Scientist: This site on the FAD assembly factor SdhE mixes bulky tryptophans with arginines and acidic residues. How does a nanobody cover the greasy surfaces while accommodating the charges?

The target is: MSQVEHVLWPRNVVRWRSRRGILELDLILMPFFDAYYHHLTPDQRHLHQWLLSQADADLQKWIFRKDRDPDLDPLHLSWIDFVSESVPSPII

The starting nanobody is: QVQLQESGGGLVQAGGSLRLSCTTSGLISRILDVSWFRQAPGEEREFVGAIRWKNGDTDYADSVKGRFTISRDNAKNTFYLQMNSLKTEDTAVYYCAALAINPDGNGQQPVYWGQGTQVTVSS

This is the structural model for those sequences.
């Protein structure tokens, strides 16, 4: 039986899903979780759950190649930008 | 759509072991991870551990680290929770859940839940 999508995930599930095993994603998503997650509003946590539920290839495309599908919800686009800009980029 | 069914629950004495199974079916190529949860009466559902579909990485709640192990049998589309050194505090209904990818890429990705299986650890 599927759970309703508006239900917030437990914090340690969010942390688990922040670790992708891909260096460039982990360098954004893990520090974002550590620094910001506990301050997010419920609405922002739902946006973050949306983000973390996406495939790694889509996240890489949106965050690093700046290739955004034209159909993306403006709130989702703003959230992608917020997350990627909230964490210092390492110079590699 | 992904369907999940747990099995293997039962009554076991403290210090004993039990292996739960979570059989997955449906659109299995869309699963990102499989997680185990438990819920004791009057308590909120508690994260136990998870396994990543793609590469088999695992993580566990502190309360079960070193005692519980999650594994996958690719041939059977089945995930296992091996529970060792069981304590009465482990008594709960155990659920498996899967996060799966929505094909259109823009929607919130659903989590699918099994029906649960009772584990009772007696002293």
């Amino acid at each position: 039986m599927s759970q309703v999508e508006h239900v917030l995930w437990p914090r340690n599930v969010v942390r688990w899903r922040s670790r992708r095993g891909i260096l460039e994603l982990d360098l954004i998503l893990m520090p974002f979780f550590d620094a910001y997650y506990h301050h997010l509003t419920p609405d922002q946590r739902h946006l973050h759950q949306w983000l973390l539920s996406q495939a790694d290839a889509d996240l890489q495309k949106w965050i690093f190649r700046k290739d955004r599908d034209p159909d993306l919800d403006p709130l989702h686009l703003s959230w992608i930008d917020f997350v990627s800009e909230s964490v210092p980029s390492p110079i590699i | 759509q992904v369907q999940l069914q747990e099995s293997g629950g039962g009554l076991v004495q403290a210090g004993g072991s039990l292996r739960l199974s979570c059989t997955t079916s449906g659109l299995i190529s869309r699963i990102l991870d499989v997680s185990w949860f438990r819920q004791a009466p009057g308590e909120e559902r508690e994260f136990v551990g998870a396994i990543r579909w793609k590469n088999g990485d695992t993580d566990y709640a502190d309360s079960v680290k070193g005692r519980f192990t999650i594994s996958r049998d690719n041939a059977k589309n089945t995930f296992y929770l091996q529970m060792n050194s069981l304590k009465t505090e482990d008594t709960a209904v155990y659920y498996c859940a899967a996060l799966a990818i929505n094909p259109d890429g823009n929607g919130q990705q659903p989590v699918y839940w099994g029906q649960g299986t009772q584990v009772t650890v007696s002293s």

Colleague: Initially, its framework F37 and F47 rest on target V13, while CDR1 D33 and CDR2 A50, R52 and D59 surround target W16. Numbering runs sequentially along each chain, without an antibody scheme. All the structures and binding effects here are computed, not measured.

Scientist: Every substitution is in the nanobody. What does D57R do in CDR2?

Colleague: Predicted binding is much weaker. D57 forms a salt bridge with target R19, and the mutant has no reliable pose. Putting one arginine beside another plausibly replaces attraction with repulsion.

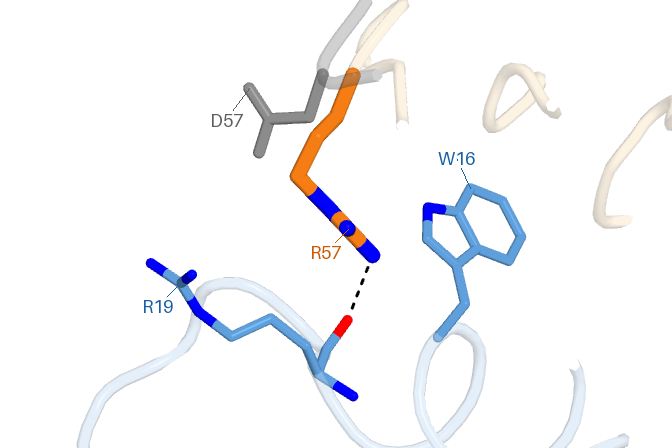
D57R near target W16 and R19, with the old side chain gray, the new one orange and target residues blue. Dashes in these pictures mark polar contacts in a single prediction; the discussion ignores those that don't recur across predictions.

Scientist: And D59S, in the same loop?

Colleague: Predicted affinity falls sharply. Serine still lies against target W16, but D33 loses its hydrogen bond to that tryptophan. Aspartate may help hold the surrounding arrangement together.

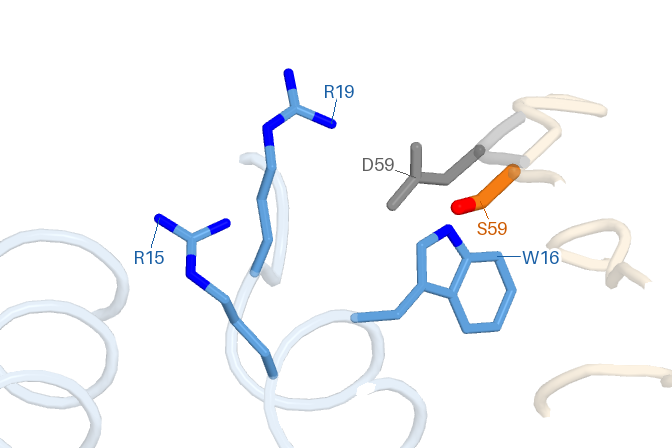
D59S with target R15, W16 and R19.

Scientist: What about D33Q in CDR1?

Colleague: It is predicted to impair binding severely. D33 packs against target W16, hydrogen-bonds to it and pairs with target R17. Glutamine is longer and cannot make that salt bridge, which may be why no dependable pose emerges.

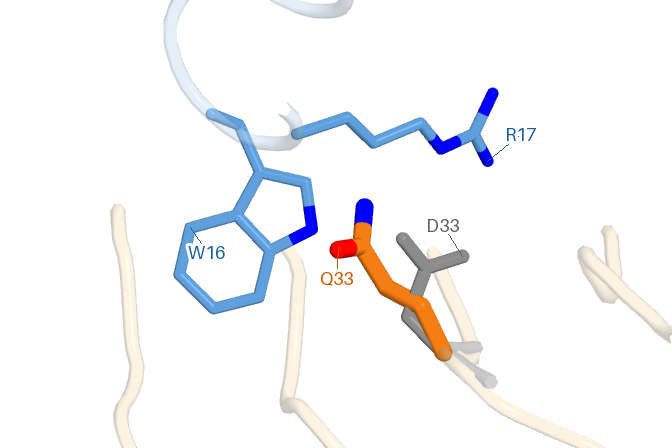
D33Q laid onto the earlier pose, with target W16 and R17.

Scientist: How does D104R fare in CDR3?

Colleague: Predicted affinity increases, and this becomes the best design so far. Neither residue touches the target consistently at this stage, so the contacts leave the gain unexplained.

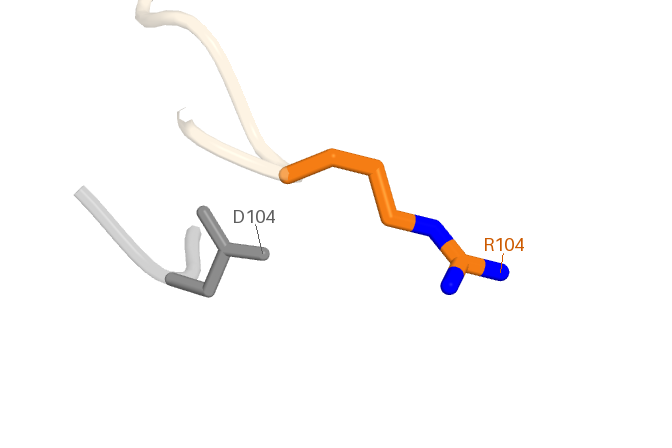
D104R, with the old binder laid onto the new pose and no target residue close enough to draw.

Scientist: Keeping R104, what about nearby N102I?

Colleague: That is expected to be a far weaker binder. The backbone hydrogen bond between N102 and target S53 disappears, as does D33's packing against target W16. Isoleucine branches close to the backbone and may distort the loop.

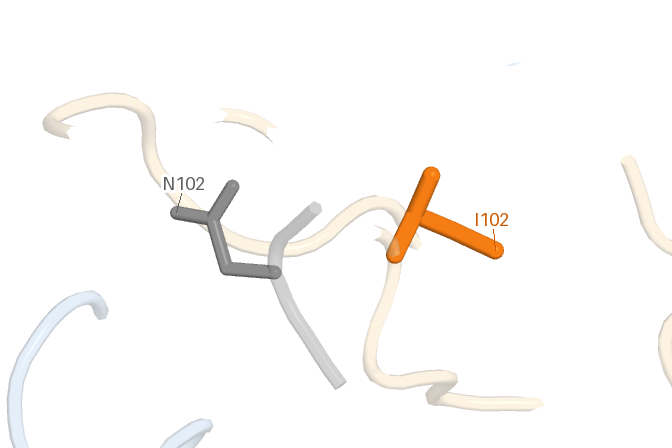
N102I, with the old binder laid onto the new pose and no target residue close enough to draw.

Scientist: And L99P, earlier in CDR3?

Colleague: Predicted binding is far weaker, with no trustworthy pose. Leucine nestles against target W9, R17 and S53. Proline probably sacrifices that reach while constraining the backbone.

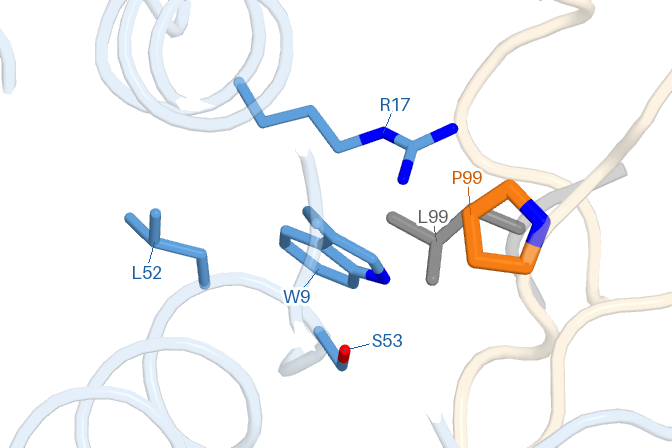
L99P with target W9, R17, L52 and S53.

Scientist: What does G105D do in that loop?

Colleague: Predicted affinity decreases. Glycine's backbone hydrogen-bonds to target W50, whereas aspartate finds no lasting contact. Q108 gains contact with target H6, apparently too little to compensate. The loop may need glycine's flexibility here.

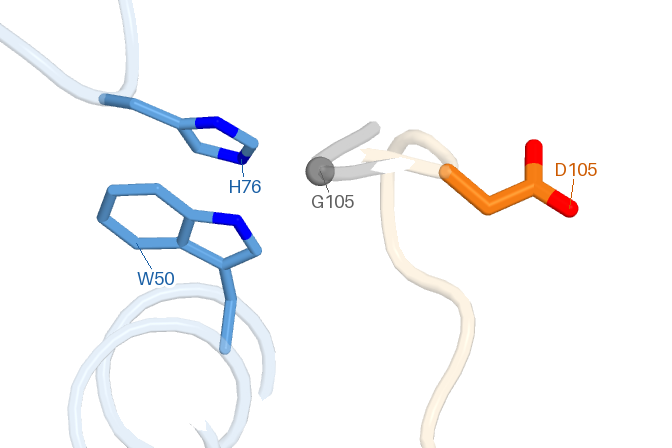
G105D with target W50 and H76.

Scientist: How about L32R/K54D/N102V/Q108L, across all three CDRs?

Colleague: The combination is predicted to impair binding greatly. Position 32 trades packing against target S53 for a positive charge near target R17 and R20. Position 54 loses its salt bridge to target D56, position 102 loses its backbone bond to S53, and L108 only grazes target H6. No single substitution can be blamed.

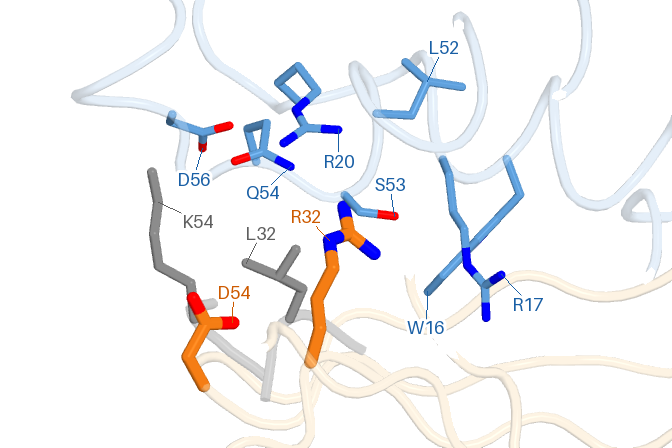
L32R/K54D with target residues including R17, R20, S53 and D56.

Scientist: What happens with R30G in CDR1?

Colleague: Predicted affinity rises, so G30 joins R104 in the best design so far. Neither arginine nor glycine makes a persistent target contact. Less positive charge or a freer loop might help, but that is conjecture.

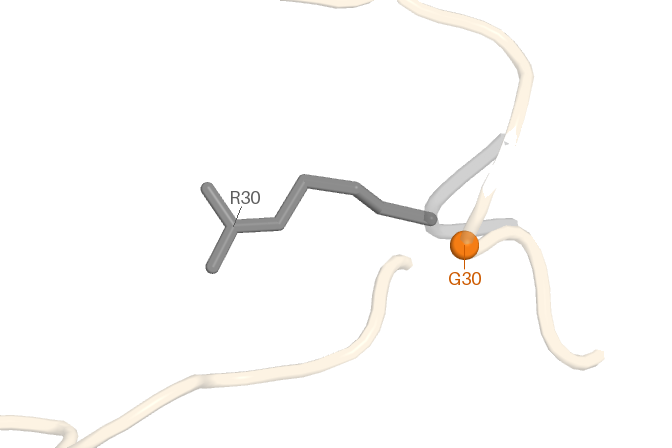
R30G, with no target residue close enough to draw.

Scientist: On that background, what about I51L/D57V/D59G/N102F?

Colleague: Predicted binding is much weaker. In CDR2, L51 remains marginal to target W16, V57 packs against it and G59 largely loses touch. In CDR3, F102 covers target W50 and S53, keeping the backbone bond to S53 but losing the one N102 now makes to target Q54. The added hydrophobic contact does not rescue this combination.

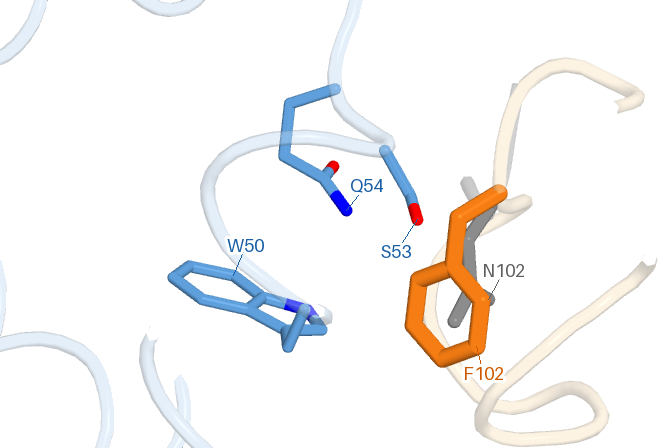
N102F with target W50, S53 and Q54.

Scientist: And N102V alone?

Colleague: Predicted affinity drops steeply. The backbone bond to target S53 survives, but that to Q54 goes, and the pose shifts, bringing N106 against target D73 and H76. As with isoleucine, a branched, nonpolar side chain seems ill suited here.

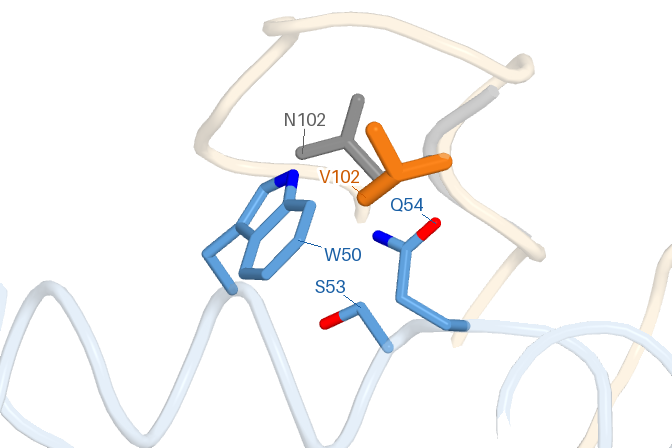
N102V with target W50, S53 and Q54.

Scientist: What does D57R do with G30 and R104 present?

Colleague: It is expected to be a much weaker binder. D57 now only brushes target W16. Arginine packs against target R19 and hydrogen-bonds to its backbone, but brings like charges together, and D33 loses its bond to W16. Repulsion could explain both D57R results.

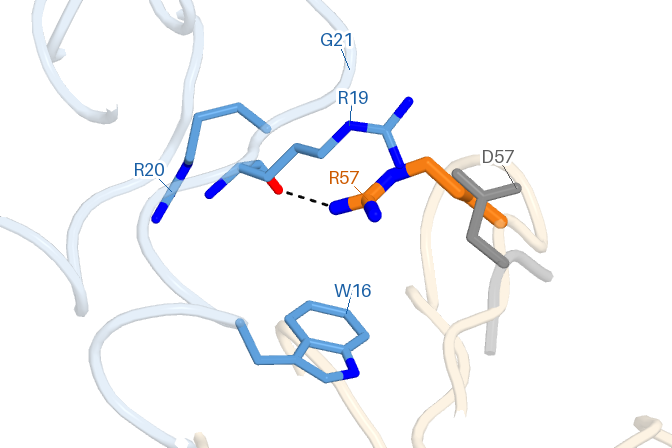
D57R with target W16, R19, R20 and G21.

Scientist: How does I51F fare in CDR2?

Colleague: Predicted binding is far weaker. Either residue scarcely reaches target W16, yet D33's bond to W16 vanishes, along with F37's packing on target V13 and F47's on target N12. The larger ring probably disturbs the binding face indirectly.

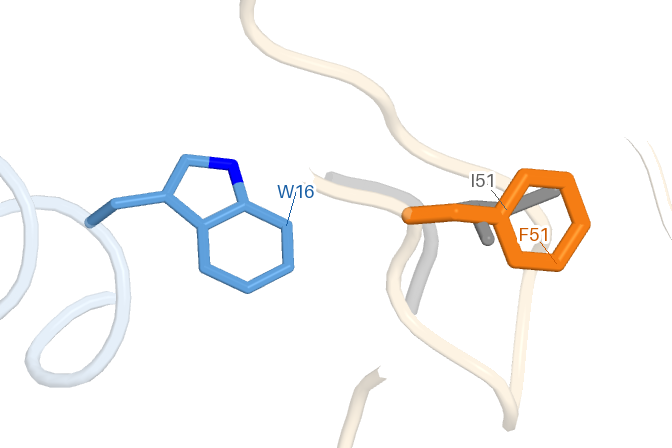
I51F with target W16.

Scientist: And I101L in CDR3?

Colleague: Predicted affinity falls a long way. Isoleucine rests on target A55, while leucine touches both Q54 and A55, so the contacts offer no clear explanation.

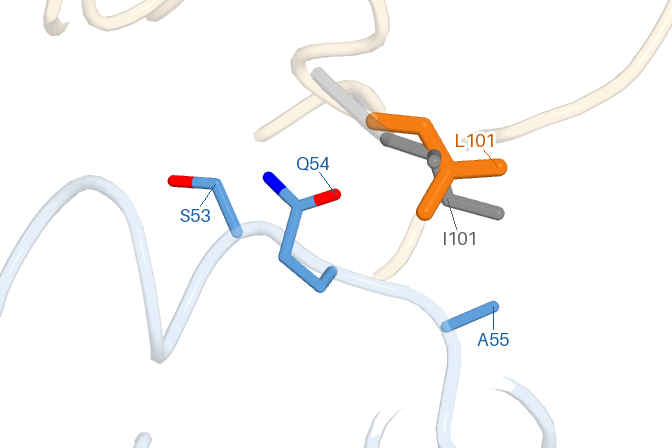
I101L with target S53, Q54 and A55.

Scientist: What about R52A/G107R/Q109A/V111E, in CDR2 and CDR3?

Colleague: This is predicted to improve binding and becomes the best design so far. A52 gives up arginine's hydrogen bonds to the backbone of target W16 and R19, but still packs against W16 and removes a positive charge from a basic neighborhood. R107, like glycine, has no stable contact, and A109 loses glutamine's hold on target Q49. E111 hydrogen-bonds to target W9, which valine only skims. Elsewhere, T58 gains a backbone bond to R19, and N102 engages target S53 more fully. The credit belongs to the set.

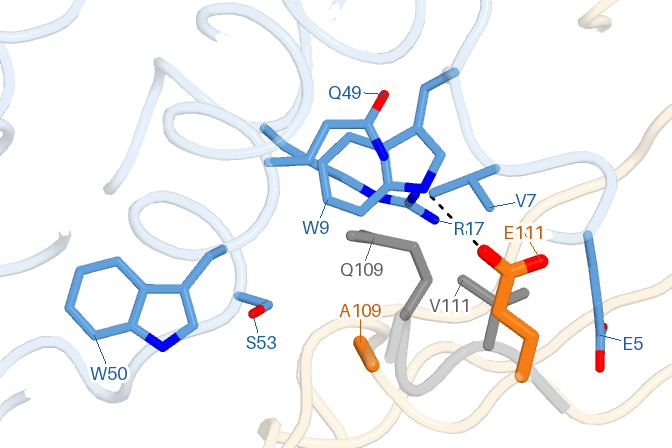
Q109A/V111E with target residues including W9, R17, Q49 and S53.

Scientist: Building on those, what does D57L/I101N/N102S/Q108W do?

Colleague: Predicted binding is essentially unchanged, so the set is not kept. L57 packs against target W16 and R19, and W108 against target H6 and H46, where their predecessors made at most glancing contact. N101 stays peripheral. S102 keeps the backbone bond to target S53 but loses asparagine's other contacts, and T58's bond to R19 goes. Gains and losses may cancel.

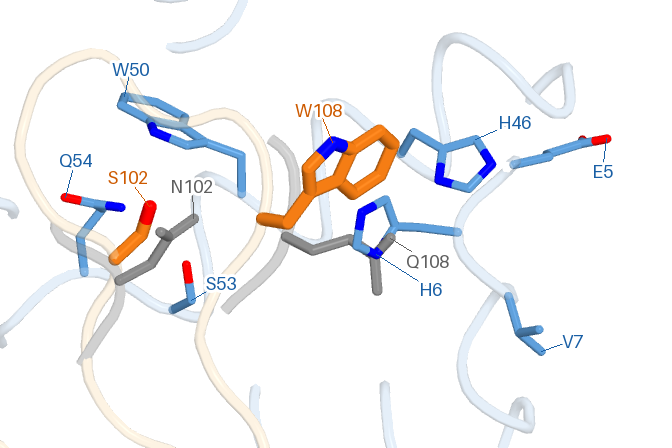
Q108W/N102S with target residues including H6, H46, S53 and Q54.

Scientist: And I51F/N55Y/T58Y/D59I, all in CDR2?

Colleague: Predicted affinity decreases greatly, and no credible pose remains. Beforehand, I51 and N55 barely reach the target, T58 bonds to target R19 and D59 lies against target W16. The added bulk may crowd this loop, and I51F alone already carries a large predicted penalty.

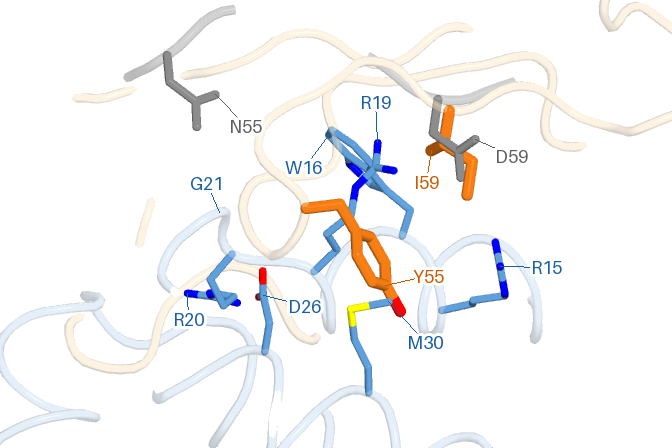
D59I/N55Y laid onto the earlier pose, with target residues including W16, R19, R20 and G21.

Scientist: Which design comes out best overall?

Colleague: The one carrying R30G/R52A/D104R/G107R/Q109A/V111E. Its predicted binding is far stronger than at the start, and its interface is modelled with confidence.

Its sequence is: QVQLQESGGGLVQAGGSLRLSCTTSGLISGILDVSWFRQAPGEEREFVGAIAWKNGDTDYADSVKGRFTISRDNAKNTFYLQMNSLKTEDTAVYYCAALAINPRGNRQAPEYWGQGTQVTVSS

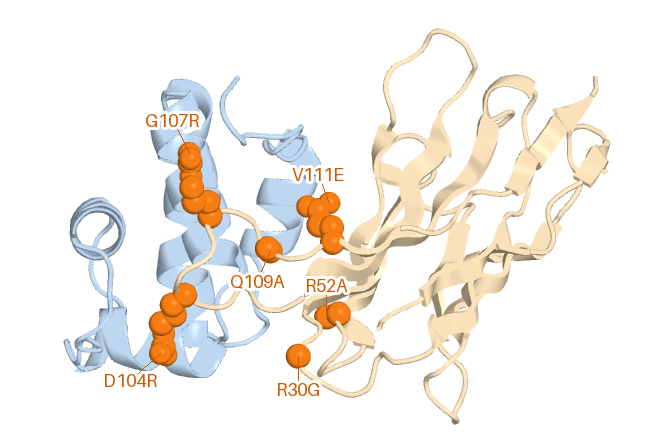
The final complex, with the target pale blue, the binder pale orange and side chains that differ from the start as orange spheres.

Scientist: So what does this target want from a binder?

Colleague: The predictions favor enclosing target W16 with aromatic F47, small A50 and A52, and acidic D33 and D59, with D33 also pairing with target R17. F37 and F47 cover target V13, L32 meets target S53, and L99 lies against target W9 and R17.

In CDR3, they favor small, polar N102 beside target S53 and Q54, glycine at 105 and arginine at 104. In the final model, R104 forms salt bridges with target D58 and D69 and packs against W62, despite nearby K61. Glycine at 30 is favored too, while A52 and the W9-bonding E111 are supported only as part of a set.

They argue against arginine at 57 beside target R19, phenylalanine at 51, proline at 99, leucine at 101, branched hydrophobes at 102, and changes that loosen D33's hold on W16.